# Substitutions in a minibinder against inorganic pyrophosphatase

The target was inorganic pyrophosphatase.

Target sequence: MSLNNVPAGKSLPDDIYVVIEIPANADPIKYEVDKESGAVFVDRFMSAPMFYPCNYGYVNHTLSLDGDPVDVLVPTPYPLIPGSVIRCRPVGVLKMTDESGEDAKVVAVPHTKISKEYDHIQDVNDLPALLKAQITHFFERYKELESGKWVKVDGWEDAASARAEILSSYERAQNK

Starting minibinder sequence: GRLARLARSPVYRRFARRYKRERAAAYAGYLKLRAGIKSDAEKKRFRDRFFAFMRRFNDRWRREAARYGPDFAALLRRFQ

This is the structural model for those sequences.
Amino acid sequence: MSLNNVPAGKSLPDDIYVVIEIPANADPIKYEVDKESGAVFVDRFMSAPMFYPCNYGYVNHTLSLDGDPVDVLVPTPYPLIPGSVIRCRPVGVLKMTDESGEDAKVVAVPHTKISKEYDHIQDVNDLPALLKAQITHFFERYKELESGKWVKVDGWEDAASARAEILSSYERAQNK
Amino acid sequence: GRLARLARSPVYRRFARRYKRERAAAYAGYLKLRAGIKSDAEKKRFRDRFFAFMRRFNDRWRREAARYGPDFAALLRRFQ
Repeated sequence: MSLNNVPAGKSLPDDIYVVIEIPANADPIKYEVDKESGAVFVDRFMSAPMFYPCNYGYVNHTLSLDGDPVDVLVPTPYPLIPGSVIRCRPVGVLKMTDESGEDAKVVAVPHTKISKEYDHIQDVNDLPALLKAQITHFFERYKELESGKWVKVDGWEDAASARAEILSSYERAQNK
Repeated sequence: GRLARLARSPVYRRFARRYKRERAAAYAGYLKLRAGIKSDAEKKRFRDRFFAFMRRFNDRWRREAARYGPDFAALLRRFQ
């Protein structure tokens, strides 16, 4: 059984699987799924002593502009263990620019089959304002202690934009 | 470098913004039409046709970018 075989979703882009790498509010450890083995590796210890504000993972079989699968943040009532897979629905995307170019962080909520507590969140403006502020703050600052690295957050975009980001990244992966 | 300076230029920024708007419109249109499809098999067939259209769309935009020189086309390819 390999995390590399997890499908992108039940019905892209509306119904996706997110492979979780980093638990919400955990110590600043950059866990990553290794493409070759499918195991969860420790990539590095983060320089900034900042917690990820949500579970952080990716949609398999996608290729974003930075050369990696699409990054997804998933709010949940409890932190999710690295290597778990959760069925989600995308609701927004934070756009940013860093030293390597354009980047995007999708926010997706648990699918109604997992929890009904997120059914009222259909679009980016339904997300709690404090949560959006925490996500923005995290990505603006988390590389701050690393020389030559920077992030400029460009802003939040809606669920249609998040779905388009996932779908276009899936299409890009099929063409490579 | 040369590509970084070009990426910041007003001419490239305006071109890239137009490409991004039209690309976003294409995806938005596809997602709207897909919402009316009930069958998973029909959704997949429609998606495959849309992906073929997007390959032609991106080819056309690369040809347009190339009229400004090879660096322009190289920069545009980053979004494709």

All structures and binding changes described here came from computational modelling, not from measurement.

## 1. Y30I/F51Y

The Y30I/F51Y candidate was predicted to bind far more weakly than the starting design, which remained the parent. Binder Tyr30, on helix 2, had rested against target Leu167, while binder Phe51, on helix 3, had covered target Leu167, Tyr170 and Glu171. The candidate could not be placed reliably on the target. Isoleucine may have lacked the necessary reach, or the new hydroxyl may have been hard to bury, but the two effects could not be separated.

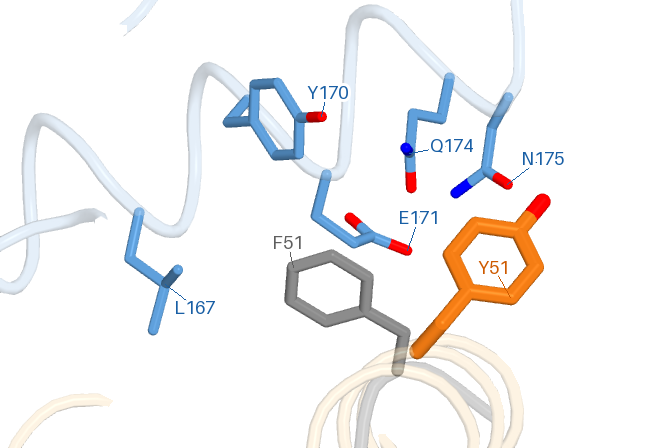
F51Y laid onto the parent's pose near target Leu167, Tyr170 and Glu171, with the old side chain in gray, the new one in orange and target residues in blue. Only one of the repeated predictions is pictured each time, with dashes for its possible hydrogen bonds; only those that persist from model to model count as bonds in the text.

## 2. R34Y

R34Y was predicted to impair binding severely and was dropped. In the parent, Arg34 on helix 2 formed a salt bridge with target Asp14 and hydrogen bonds to target Ser11 and the backbone of Leu12. With tyrosine, no dependable binding arrangement emerged. Arginine combines a positive charge with several hydrogen-bond donors, which probably suited this acidic target loop better than a neutral ring did.

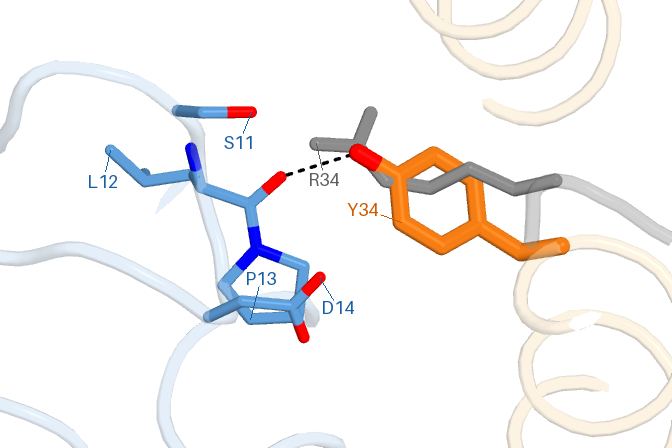
R34Y beside target Ser11, Leu12, Pro13 and Asp14.

## 3. F79Y

With F79Y, on helix 4, the binder was predicted to bind more tightly, and this candidate became the parent. Like the phenylalanine before it, Tyr79 lay against target Leu65 and hydrogen-bonded through its backbone to target Arg172. The unchanged contacts did not explain the gain, although a hydroxyl may have suited the polar surroundings near target Glu102.

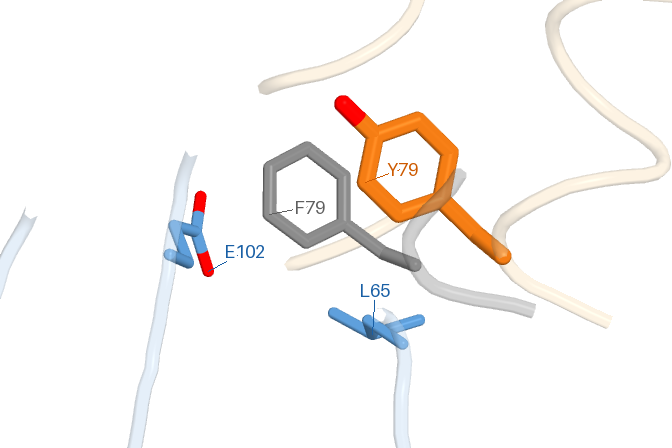
F79Y with target Leu65 and Glu102.

## 4. R78K

R78K left predicted binding essentially unchanged, so the parent kept its arginine. Both side chains at this helix 4 position only grazed target Leu65. Exchanging one long, positive residue for another plausibly mattered little at the edge of the interface.

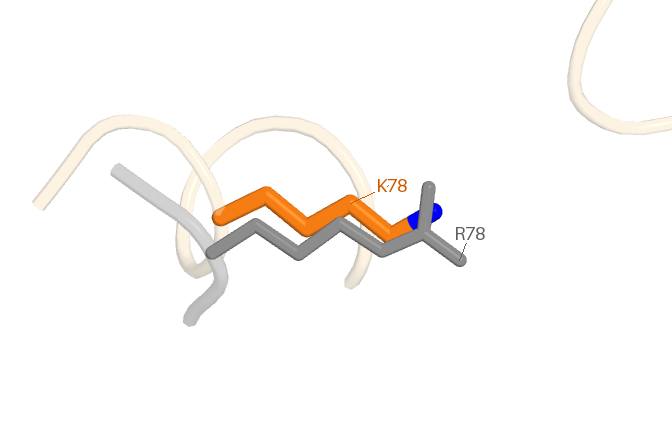
R78K, with no target residue near enough to be drawn.

## 5. R34Y

R34Y, now made in the parent carrying Tyr79, was predicted to impair binding and was not retained. This time the complex could be modelled, and binder Tyr34 kept a hydrogen bond to the backbone of target Leu12. The bond to target Ser11 and the salt bridge with Asp14 were gone, suggesting that tyrosine could take over only part of the arginine's role.

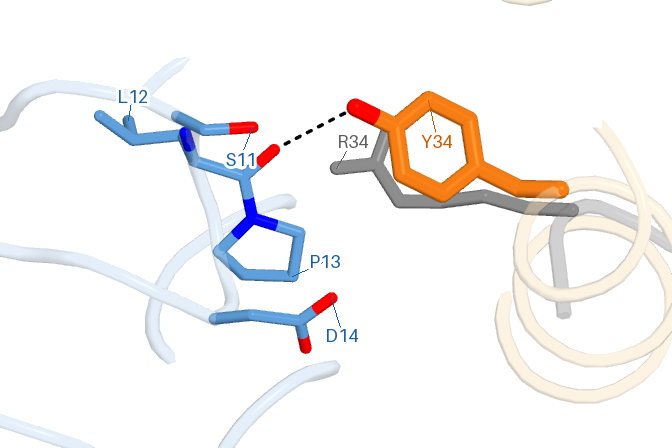
R34Y next to the target loop from Ser11 to Asp14.

## 6. R47K

The R47K candidate was predicted to bind much more weakly and was set aside. Binder Arg47, on helix 3, had made only glancing contact with target Leu167 and Tyr170, yet the lysine version had no trustworthy placement. Such light contacts did not account for so large a loss. Arginine's longer reach or flat tip may have mattered here, although the same exchange had been harmless at binder position 78.

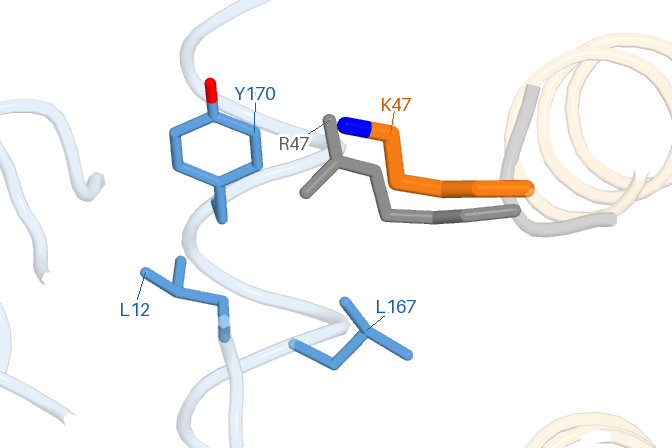
R47K near target Leu12, Leu167 and Tyr170.

## 7. L31M

L31M, on helix 2, was predicted to impair binding, and leucine stayed. Binder Leu31 had nestled among target Pro13, Arg163 and Ala164, where a loop lies beside a helix. Methionine still reached Pro13 and Arg163 but lost Ala164. Its flexible, unbranched chain may have fitted this spot less snugly, despite being similarly nonpolar.

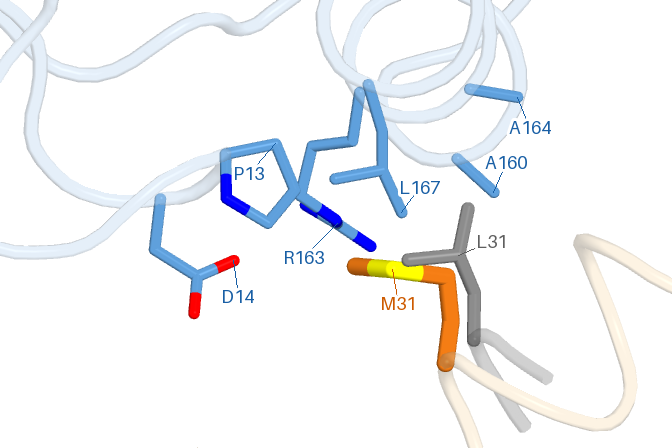
L31M among target residues including Pro13, Arg163 and Ala164.

## 8. L31F

With L31F, the binder was predicted to bind more weakly, leaving the parent unchanged. Phe31 kept the leucine's contacts with target Pro13, Arg163 and Ala164 and added Leu167. Elsewhere, binder Tyr27 reached target Ala164, and binder Arg55 formed a salt bridge with target Glu171. However, binder Tyr79 lost its contact with target Leu65 and its backbone hydrogen bond to Arg172. The bulkier ring may have shifted the binder, so that the new contacts came at the expense of overall fit.

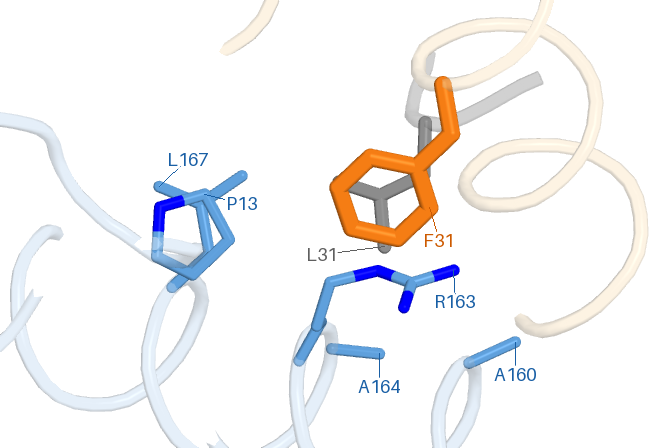
L31F with target Pro13, Ala160, Arg163, Ala164 and Leu167.

## 9. F51L

F51L was predicted to improve binding and was carried forward alongside F79Y. Leucine touched the same target residues as phenylalanine had: Leu167, Tyr170 and Glu171. New contacts appeared around it, joining binder Leu31 to target Ala160, binder Arg47 to target Leu12, and binder Phe50 to target Leu167. A smaller hydrophobic side chain probably let the neighbouring residues settle closer to the target.

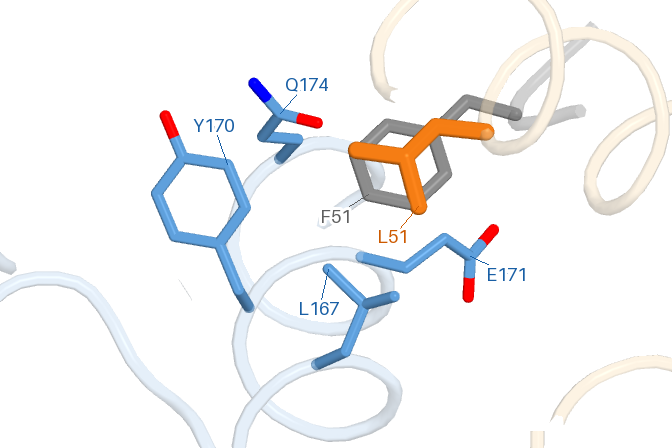
F51L facing target Leu167, Tyr170, Glu171 and Gln174.

## 10. A35R

The A35R candidate was predicted to bind more weakly than the parent and went no further. Neither alanine nor arginine at this helix 2 position made a lasting contact with the target, so the contacts offered no explanation. The added charge found no steady partner across the interface.

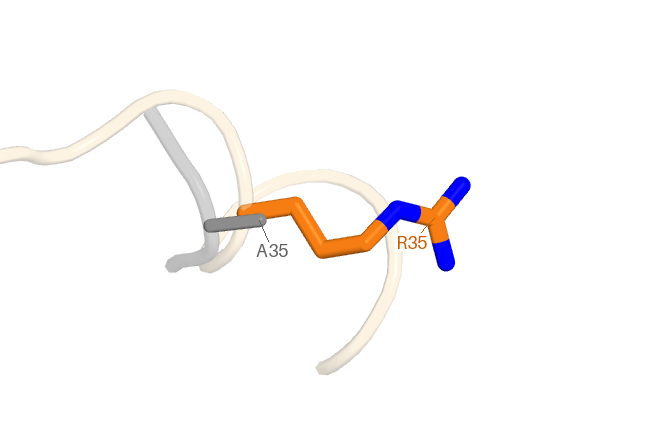
A35R, with no target residue within drawing distance.

## 11. R23K/A26N

Together, R23K/A26N were predicted to improve binding, and both helix 2 substitutions entered the parent. Binder Arg23 had hydrogen-bonded to target Ser168 while sitting near the like charge of target Arg172. Lys23 lost that bond and stayed near Arg172. Binder position 26 had no persistent target contact before or after, and binder Tyr79 lost its contacts with target Leu65 and Arg172.

These losses did not explain an improvement. Lysine may have accommodated the nearby positive charge more easily, but neither substitution was tried alone, so neither could be given the credit.

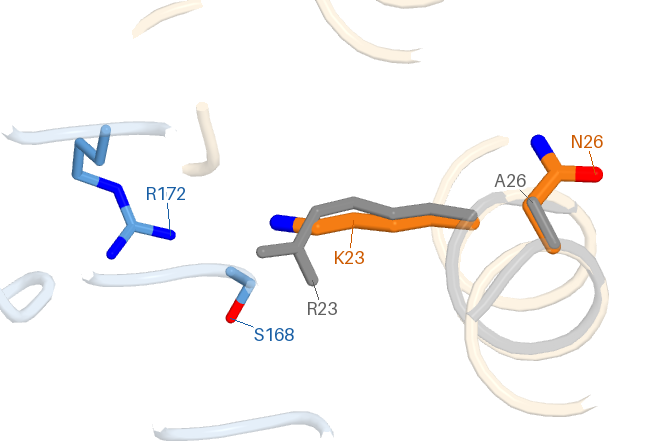
R23K/A26N with target Ser168 and Arg172.

## 12. L51S

L51S was predicted to impair binding greatly, so the parent kept Leu51. That leucine had lain across target Leu167, Tyr170 and Glu171, whereas the serine candidate yielded no reliable complex. Small and polar, serine probably could not cover the nonpolar surface on this part of the target helix. The benefit of shrinking this side chain appeared to have a limit.

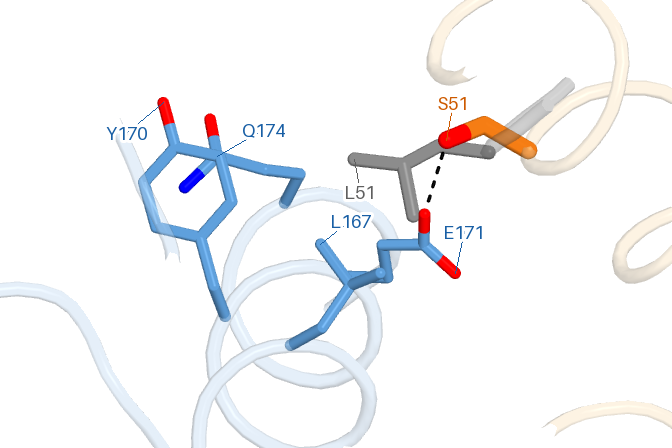
L51S opposite target Leu167, Tyr170, Glu171 and Gln174.

## 13. N58D

With N58D, on helix 3, the binder was predicted to bind far more weakly, and the substitution was discarded. Binder Asn58 had only brushed target Glu171, and the candidate's position on the target was uncertain. Aspartate has nearly the same shape as asparagine but carries a negative charge, making repulsion from Glu171 a plausible cause.

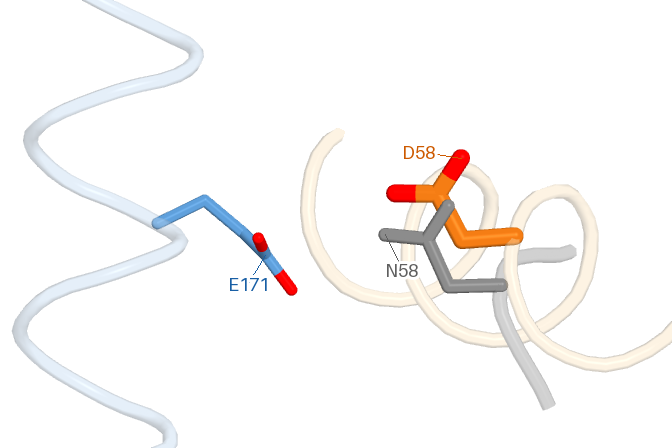
N58D near target Glu171.

## 14. L51F

L51F, which restored the starting residue, was predicted to impair binding sharply and was not kept. Phenylalanine still met target Leu167, Tyr170 and Glu171. However, binder Leu31 lost target Ala160, while binder Arg34 lost its contact with target Pro13 and its hydrogen bond to the Ser11 backbone. In agreement with candidate 9, the larger ring seemed to hold other parts of the binder away from the target.

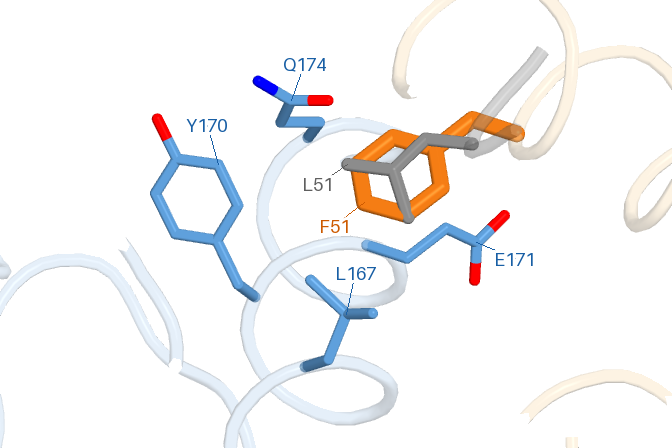
L51F beside target Leu167, Tyr170, Glu171 and Gln174.

## 15. A16L

The A16L candidate was predicted to bind more tightly and became the parent. Neither residue at this helix 2 position touched the target consistently. Yet binder Tyr79 regained its contact with target Leu65 and its backbone hydrogen bond to Arg172, and added a hydrogen bond to target Glu102. Binder Arg34 lost its bond to the backbone of target Ser11. The benefit was probably indirect, perhaps arising from packing within the binder that steadied helix 4.

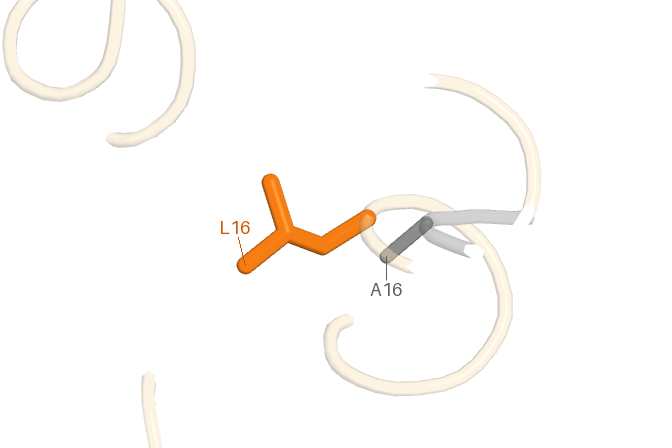
A16L, with no target residue close enough to appear.

## 16. R34L

R34L was predicted to impair binding, and arginine remained. Binder Arg34 had hydrogen-bonded to target Ser11 and the Leu12 backbone, leaned on Pro13 and paired with Asp14. Leucine merely skimmed Pro13 and Asp14. As with tyrosine, the result suggested that this loop favored charge and hydrogen bonding over nonpolar bulk.

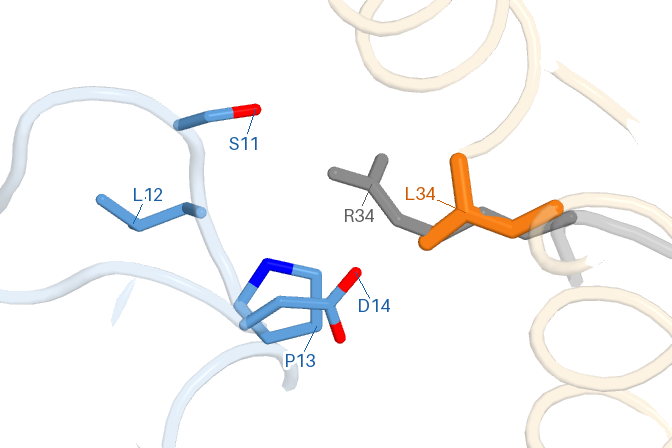
R34L alongside target Ser11, Leu12, Pro13 and Asp14.

## 17. R55M

With R55M, on helix 3, the binder was predicted to bind much more weakly, and the parent stood. Binder Arg55 had lightly touched target Glu171 and Asn175, whereas methionine settled against Asn175 alone. Removing a positive charge near Glu171 may have cost more than the closer packing returned. That reading fitted N58D, which also made the binder less positive near this glutamate.

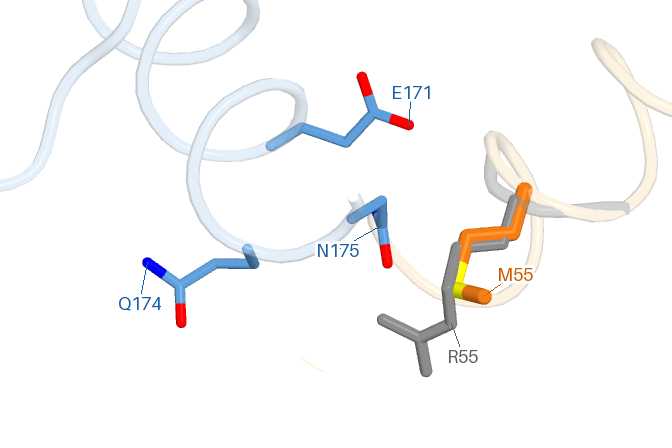
R55M with target Glu171, Gln174 and Asn175.

## The resulting design and what the target favors

Candidate 15 was the best design overall. It carried A16L/R23K/A26N/F51L/F79Y and was predicted to bind far more tightly than the starting design, with a confidently modelled interface.

Final sequence: GRLARLARSPVYRRFLRRYKREKAANYAGYLKLRAGIKSDAEKKRFRDRFLAFMRRFNDRWRREAARYGPDFAALLRRYQ

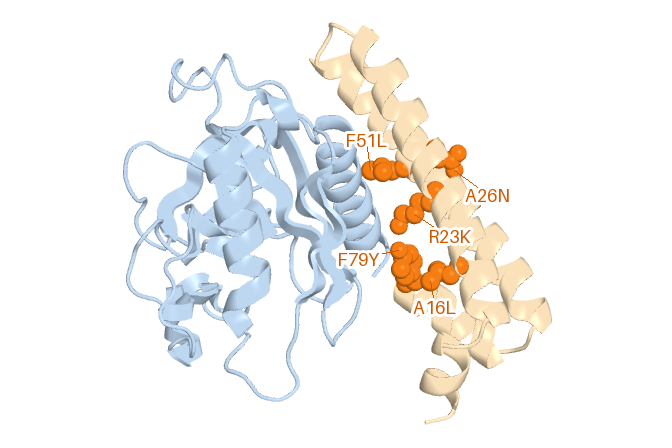
The whole final complex, with the target in pale blue, the binder in pale orange and side chains that differ from the start as orange spheres.

The predictions favored a largely hydrophobic binder face against the target helix from Ala160 to Glu171. Binder Tyr27, Tyr30, Arg47, Phe50 and Leu51 surrounded target Leu167, while binder Leu31 covered target Ala160, Arg163 and Ala164. Leucine was the best residue tried at both binder positions 31 and 51.

Around this core, the predictions favored arginine at binder position 34, facing the target loop from Ser11 to Asp14, and tyrosine at 79, beside target Leu65, Glu102 and Arg172. Binder Lys20 paired with target Glu102, and binder Arg77 and Gln80 added hydrogen bonds near the target's C-terminus. Leu16 and the Lys23/Asn26 pair were also favored in the binder, although they made no new target contacts themselves.

The predictions argued against methionine or phenylalanine at binder position 31, phenylalanine or serine at 51, and tyrosine or leucine at 34. They also disfavored arginine at 35, lysine at 47, and either adding negative charge or removing positive charge near target Glu171, even where the existing contacts looked slight.